The target was the flagellar protein FlgN from Bdellovibrionota.

Target sequence: MEEESDQEDCEVERPLSQIHEALQRLVGLHRQLLDTVRMEREALVQADAPRIQEATCAKQALIEAIRQAESERLKRTGELALLWKKPLRELTITNIVLAIQGVDPKSAEQFRSIQNTLVIMVQRISDQNRDNQTFVERSLEHVKNMKKNVLGESAPKTNTYTQQGQRSNPVAGARLISKEA

Starting minibinder sequence: MSEEAKELIKEIERLLDELDIKLDELEYYVKVYGSNKGIFEEVKKEIEEIKEKLEERLERAIASGMEEEVKDRKELLEKLIKEYDEIMEEWKKQ

The predicted pose of the binder on its target:
Amino acid sequence: MEEESDQEDCEVERPLSQIHEALQRLVGLHRQLLDTVRMEREALVQADAPRIQEATCAKQALIEAIRQAESERLKRTGELALLWKKPLRELTITNIVLAIQGVDPKSAEQFRSIQNTLVIMVQRISDQNRDNQTFVERSLEHVKNMKKNVLGESAPKTNTYTQQGQRSNPVAGARLISKEA
Amino acid sequence: MSEEAKELIKEIERLLDELDIKLDELEYYVKVYGSNKGIFEEVKKEIEEIKEKLEERLERAIASGMEEEVKDRKELLEKLIKEYDEIMEEWKKQ
Repeated sequence: MEEESDQEDCEVERPLSQIHEALQRLVGLHRQLLDTVRMEREALVQADAPRIQEATCAKQALIEAIRQAESERLKRTGELALLWKKPLRELTITNIVLAIQGVDPKSAEQFRSIQNTLVIMVQRISDQNRDNQTFVERSLEHVKNMKKNVLGESAPKTNTYTQQGQRSNPVAGARLISKEA
Repeated sequence: MSEEAKELIKEIERLLDELDIKLDELEYYVKVYGSNKGIFEEVKKEIEEIKEKLEERLERAIASGMEEEVKDRKELLEKLIKEYDEIMEEWKKQ
């Protein structure tokens, strides 16, 4: 029985546990962010400027907290990368799952479940942000059309921005949470 | 393999990891947090600094006769720069 093999398995348990804790924190922060962008929509519908401002400030605070939690996750992933002798960029959540699935399938399933949850939450946040932006743009266009009808001619000359193109590239969002091919 | 060569390769690996992470951060923030222009420009500046460091270190490695040792890393950098350019093009459409 090899003592060194058992010691190496114990050495990876700590960074794996710390990565899992950071991912759970990221789930919680994304849940709060989703709640915040939903409250932003309510404030926009009500034309409640103070509540819109509150949501904007809350989003900025959550962005910073997410950056800090991601930094912690990456730090612990870096420790794991040293132990596994792999480049940090190769230790995606998917690759961590694949690496431990044979030894600890329960932990592998927990990582997979958190990854799936984060992917869904990021998509819902992105969709809600896009819907909120569309609402604002339609409200501005309605005001411009009312001015045109009252003034009798000042029609917008150009199409406004087409911000929709960027949202059709989900690979980038998946890179934060999942593997790359 | 000289110790200087091993250190140069380690630096290239570290910078590639950092670049990949910063590209993820840039695209994530653009898509999830909307129009925070300050964060976008801050991360963009950091990416450009990392890119310059990688190009310099890869040139030194190749000049030192290590072209085959760093070939895959050079190819990875080229892939990451292409991804960066795509993100920048999508940002400009806003």

All structures and outcomes were computed rather than measured, with a model's score for the interface used to judge each mutant.

## Mutant 1

Asp17→Tyr and Glu83→Asp in the binder gave a large predicted loss. Asp17, on helix 1, had hydrogen-bonded to the backbone of target Leu88 and Arg89 and formed a salt bridge with that arginine. Glu83, on helix 3, had paired with target Arg175. The mutant could not be placed reliably, perhaps because tyrosine lacks the charge and aspartate has less reach than glutamate.

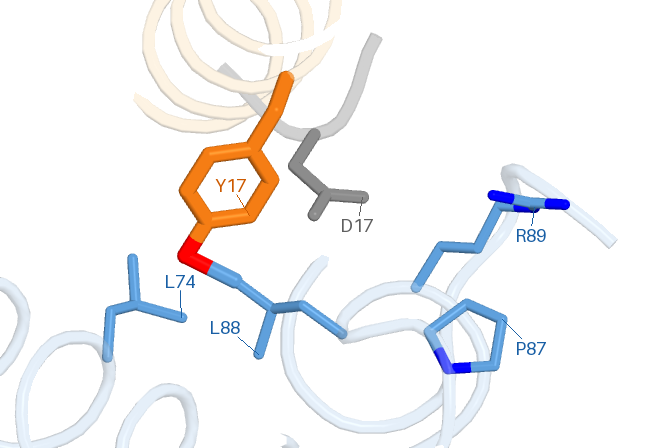
Asp17→Tyr near target Leu88 and Arg89, with the old side chain gray, the new one orange and target residues blue. Dashes in these pictures mark polar contacts in a single prediction; only those that persist from model to model count as bonds in the text.

## Mutant 2

Ile21→Val with Leu76→Arg was far inferior to the start by the score, and its position on the target was uncertain. Ile21 had rested against target Leu74 and Leu88, and Leu76 against target Arg89. Valine may have underfilled the hydrophobic patch, or the new arginine may have repelled Arg89.

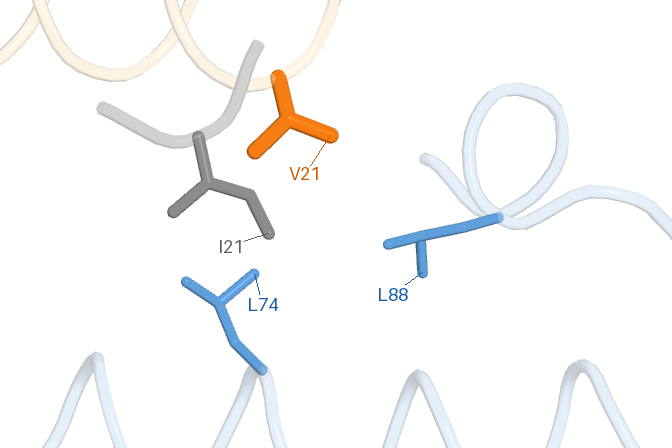
Ile21→Val near target Leu74 and Leu88.

## Mutant 3

Glu13→Arg and Asp24→Tyr were predicted to be very harmful together. The original acids had formed salt bridges with target Arg89 and Arg175, respectively. No dependable complex emerged, plausibly because the binder no longer complemented those positive charges.

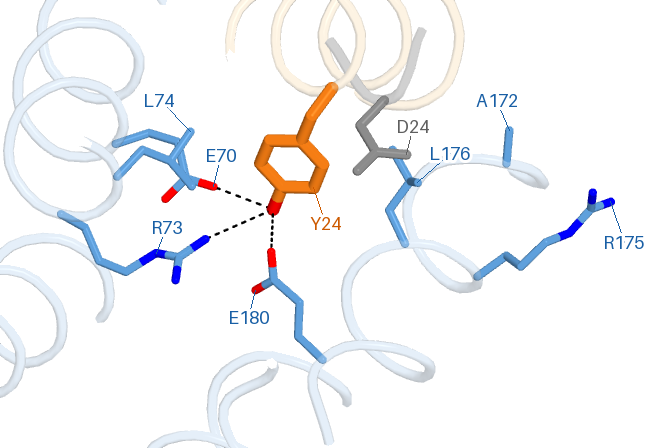
Asp24→Tyr near target Glu70, Arg175 and Leu176.

## Mutant 4

Lys31→Phe plus Lys79→Asn was predicted to be harmless but no improvement, so the starting design stayed. Both lysines had only grazed the target. Phe31 lay against target Ala172 and hydrogen-bonded through its backbone to target Ser126, while Asn79 made no lasting contact. The binder shifted and its Tyr28 lost a hydrogen bond to target His30, possibly offsetting any benefit.

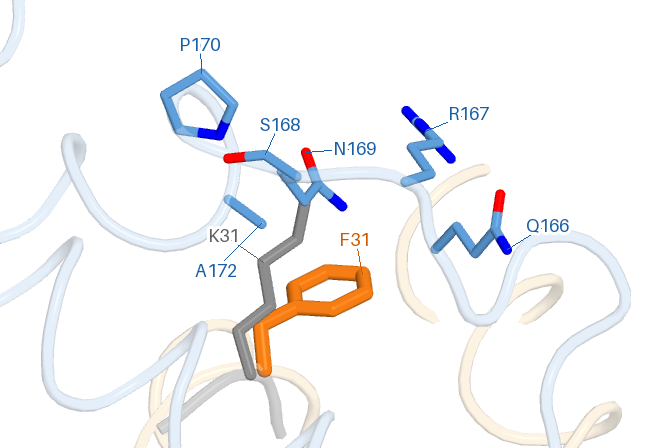
Lys31→Phe near target Arg167, Pro170 and Ala172.

## Mutant 5

Combining Glu13→Lys with Glu27→Asp produced a large predicted loss and no trustworthy binding mode. Glu27 had only brushed target Ala172, whereas Glu13 had paired with target Arg89. Charge reversal at position 13, shared with mutant 3, seemed the likelier cause.

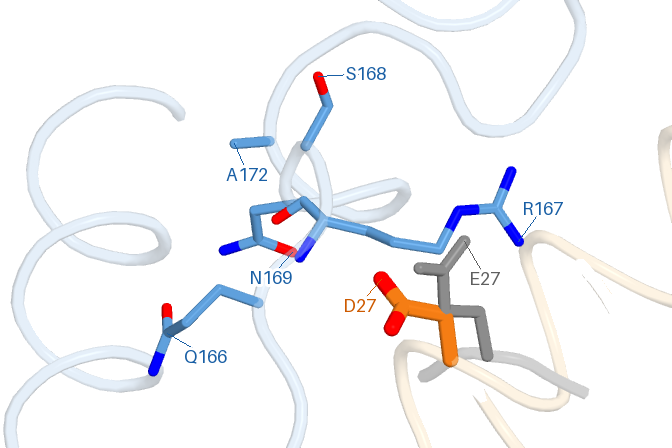
Glu27→Asp near target Asn169 and Ala172.

## Mutant 6

Asp20→Tyr and Leu77→Phe brought a predicted gain, making this the best design so far. Asp20 had scarcely reached target Arg89, but Tyr20 lay against both it and target Arg175, as aromatic rings often do with arginines. The binder shifted, and its Asp24 gained a hydrogen bond to the Arg175 backbone. Phe77 made no stable target contact, though an indirect contribution remained possible.

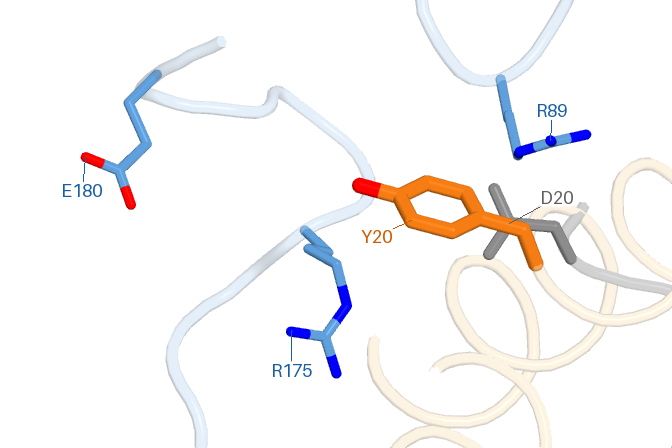
Asp20→Tyr near target Arg89 and Arg175.

## Mutant 7

Tyr20→Asp, Glu27→Leu and Glu86→Arg left the score about level with mutant 6 and were not kept. Asp20 still touched target Arg89, but Leu27 and Arg86 had no steady partners. Target Arg175 lost its contact with the ring and its salt bridges to binder Glu27 and Glu83. The contacts did not readily explain why this cost so little.

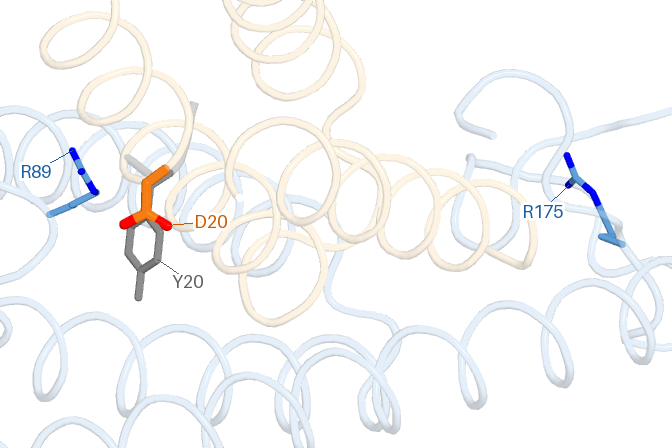
Tyr20→Asp near target Arg89 and Arg175.

## Mutant 8

With Asp24→Ile and Glu90→Ser, the design was far inferior to mutant 6 by the score and could not be positioned with confidence. Asp24 had hydrogen-bonded to the backbone of target Arg175 and Leu176, and Glu90 had touched target Asn169. Isoleucine's side chain cannot form hydrogen bonds, which may have outweighed any relief from repulsion by target Glu70.

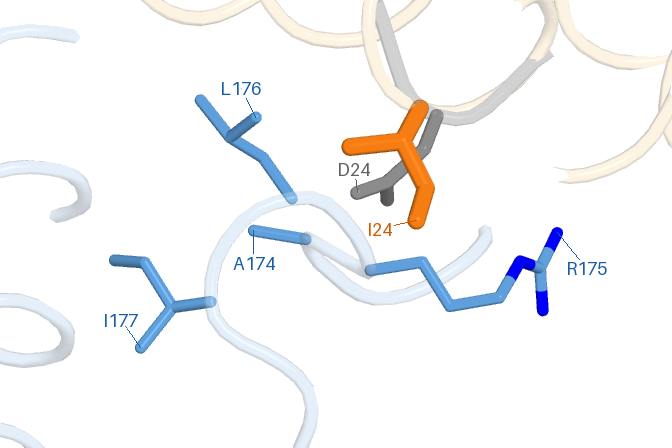
Asp24→Ile, overlaid on the earlier design's pose, near target Arg175 and Leu176.

## Mutant 9

Glu13→Leu, Lys31→Leu and Glu83→Trp were jointly predicted to be very harmful, leaving the binding geometry unresolved. Lys31 had contacted target Ser126 and Gly173, and the glutamates had paired with target Arg89 and Arg175. Hydrophobic replacements could not preserve those salt bridges, a plausible source of the loss.

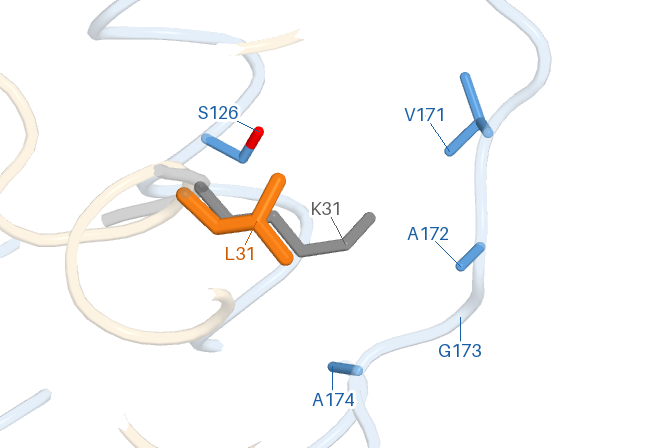
Lys31→Leu, overlaid on the earlier design's pose, near target Ser126 and Gly173.

## Mutant 10

Asp17→Val, Tyr33→Phe and Glu83→His led to a large predicted loss, with no reliable placement. Phenylalanine retained the ring that Tyr33 had set against target Gln60 and Ile63. Suspicion therefore fell more on removing the acids facing target Arg89 and Arg175, the same positions changed in mutant 1.

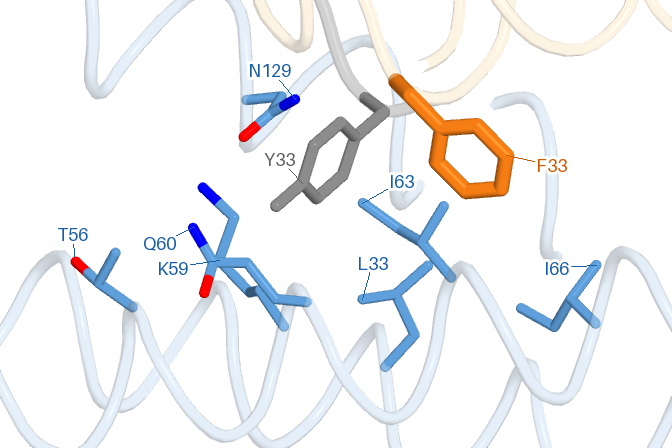
Tyr33→Phe near target Gln60 and Ile63.

## Mutant 11

Ile21→Lys with Glu83→Ser was markedly inferior by the score. Ile21 had nestled against target Leu88, whereas Lys21 only skimmed target Leu74 and Leu88, probably because a charge suits that greasy patch poorly. Ser83 lost the salt bridge to target Arg175. As the binder moved, its Asp17 and Asp24 also lost hydrogen bonds to the target backbone.

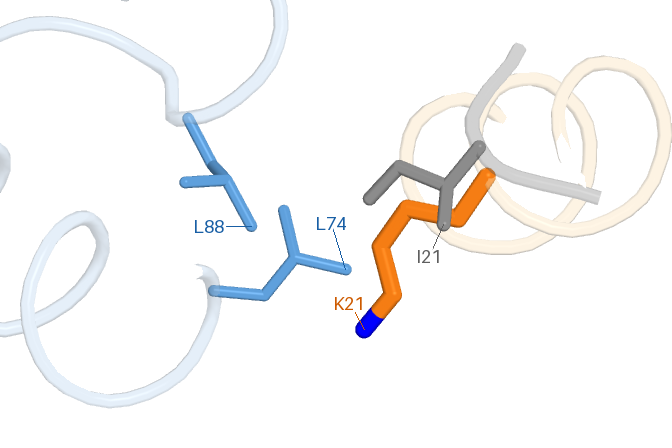
Ile21→Lys near target Leu74 and Leu88.

## Mutant 12

Lys31→Phe and Leu80→Tyr, added to mutant 6, were predicted to be helpful and gave the best design so far. Phe31 kept the backbone hydrogen bond to target Ser126 and leaned on target Arg167 instead of Gly173. Tyr80 just reached target Arg89. The binder resettled, bringing its Tyr28 against target Arg175 and its Val32 against target Val122, while its Tyr33 hydrogen-bonded to target His30. Since Lys31→Phe had brought no gain in mutant 4, any benefit from it seemed to depend on the accompanying mutations.

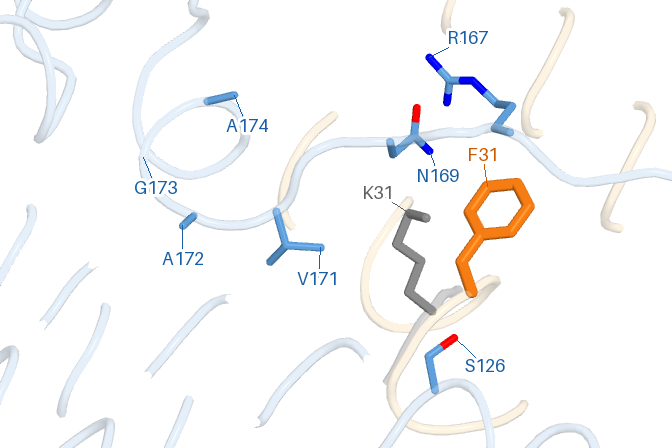
Lys31→Phe near target Ser126, Arg167 and Gly173.

## Mutant 13

Tyr33→Ala, Ser35→Asn and Asn36→Gln made a design superior to mutant 12 by the score, and all were carried forward. Ala33 gave up the tyrosine's contacts with target His30, Leu33 and Ile66, but still touched target Ile63 and kept its backbone hydrogen bond to target Asn129. In the binder's loop, Gln36 newly met target Ile63, and Asn35 lightly touched target Gln133, Thr160 and Gln163. Binder Tyr28 regained its bond to target His30, although some packing was lost nearby. The smaller residue may have let the loop approach, but no mutation was tested alone.

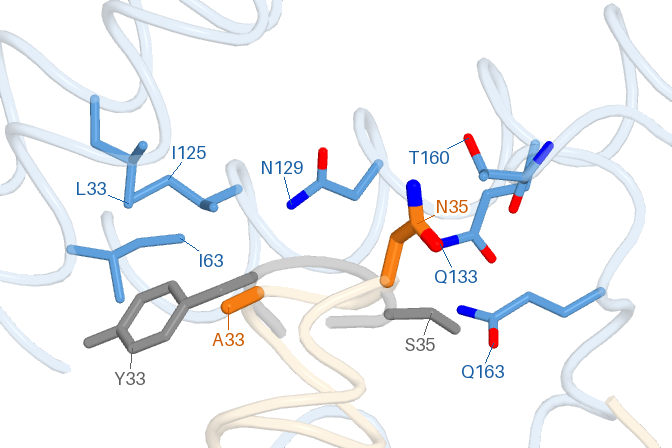
Tyr33→Ala and Ser35→Asn near target Ile63, Asn129 and Gln133.

## Mutant 14

Tyr20→Ala, Glu25→Asp and Asn35→Gln were predicted to be roughly neutral, so mutant 13 remained the best design so far. Ala20 retained little of the ring's contact with target Arg89, Arg175 and Ala181. Asp25 lost the salt bridge to target Arg67, and Gln35 found no steady partner. Binder Asp24 may have compensated by moving away from target Glu70 and forming a salt bridge with Arg175.

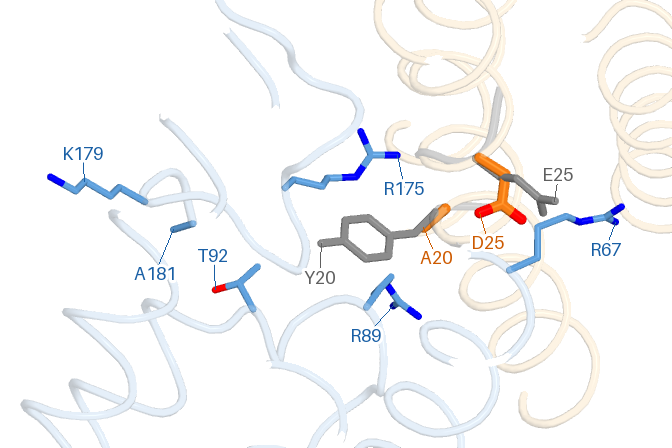
Tyr20→Ala and Glu25→Asp near target Arg67, Arg89 and Arg175.

## Mutant 15

Phe31→Lys and Asn35→Gly caused a large predicted loss. Lys31 lay against target Val122 without the backbone bond to target Ser126, and Gly35 lost the asparagine's light contacts. The binder shifted, breaking hydrogen bonds from its Asp17 to target Leu88 and from its Ala33 to target Asn129. Earlier designs had tolerated Lys31, so glycine's flexibility or the changed surroundings may have mattered.

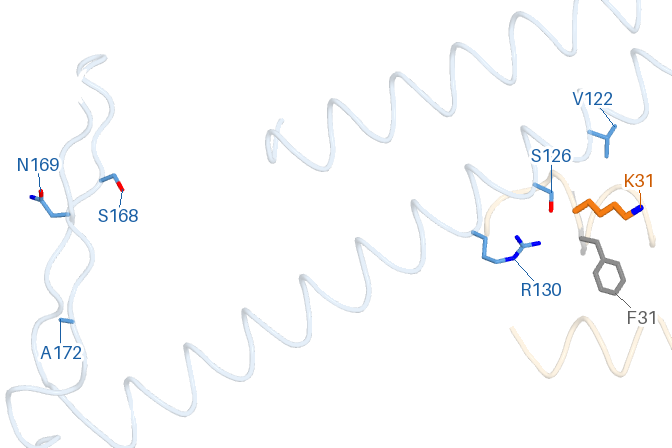
Phe31→Lys near target Val122 and Ser126.

## The final design

Mutant 13 was the best overall, far superior to the start by the score and with a confidently predicted interface. It carried Asp20→Tyr, Lys31→Phe, Tyr33→Ala, Ser35→Asn, Asn36→Gln, Leu77→Phe and Leu80→Tyr.

Final sequence: MSEEAKELIKEIERLLDELYIKLDELEYYVFVAGNQKGIFEEVKKEIEEIKEKLEERLERAIASGMEEEVKDRKELFEKYIKEYDEIMEEWKKQ

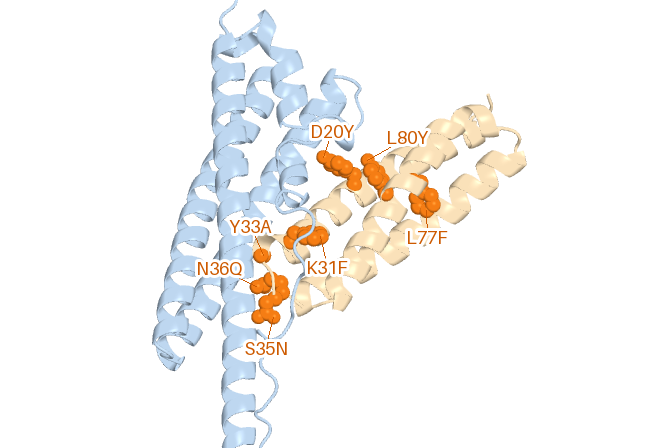
The final complex, with the target pale blue, the binder pale orange and side chains that differ from the start as orange spheres.

The predictions favored a binder that met the target's arginines with acids, mainly along helix 1: Glu13 and Asp17 at target Arg89, and Asp24, joined by Glu83 from helix 3, at target Arg175. They also favored hydrophobic Ile21 against target Leu74 and Leu88. Every mutant altering one of these positions suffered a large predicted loss, although each carried other mutations too.

Farther along, the favored design combined aromatic Phe31, small Ala33 and polar Asn35 and Gln36. Its Tyr28 bonded to target His30 and its Val32 lay against target Val122 and Ile125, though neither was varied. Binder positions 20, 25 and 27 appeared more forgiving. The predictions argued against placing positive charges opposite target Arg89, removing the acids that bonded to the target backbone, shrinking or charging binder position 21, and pairing Lys31 with Gly35 in the binder.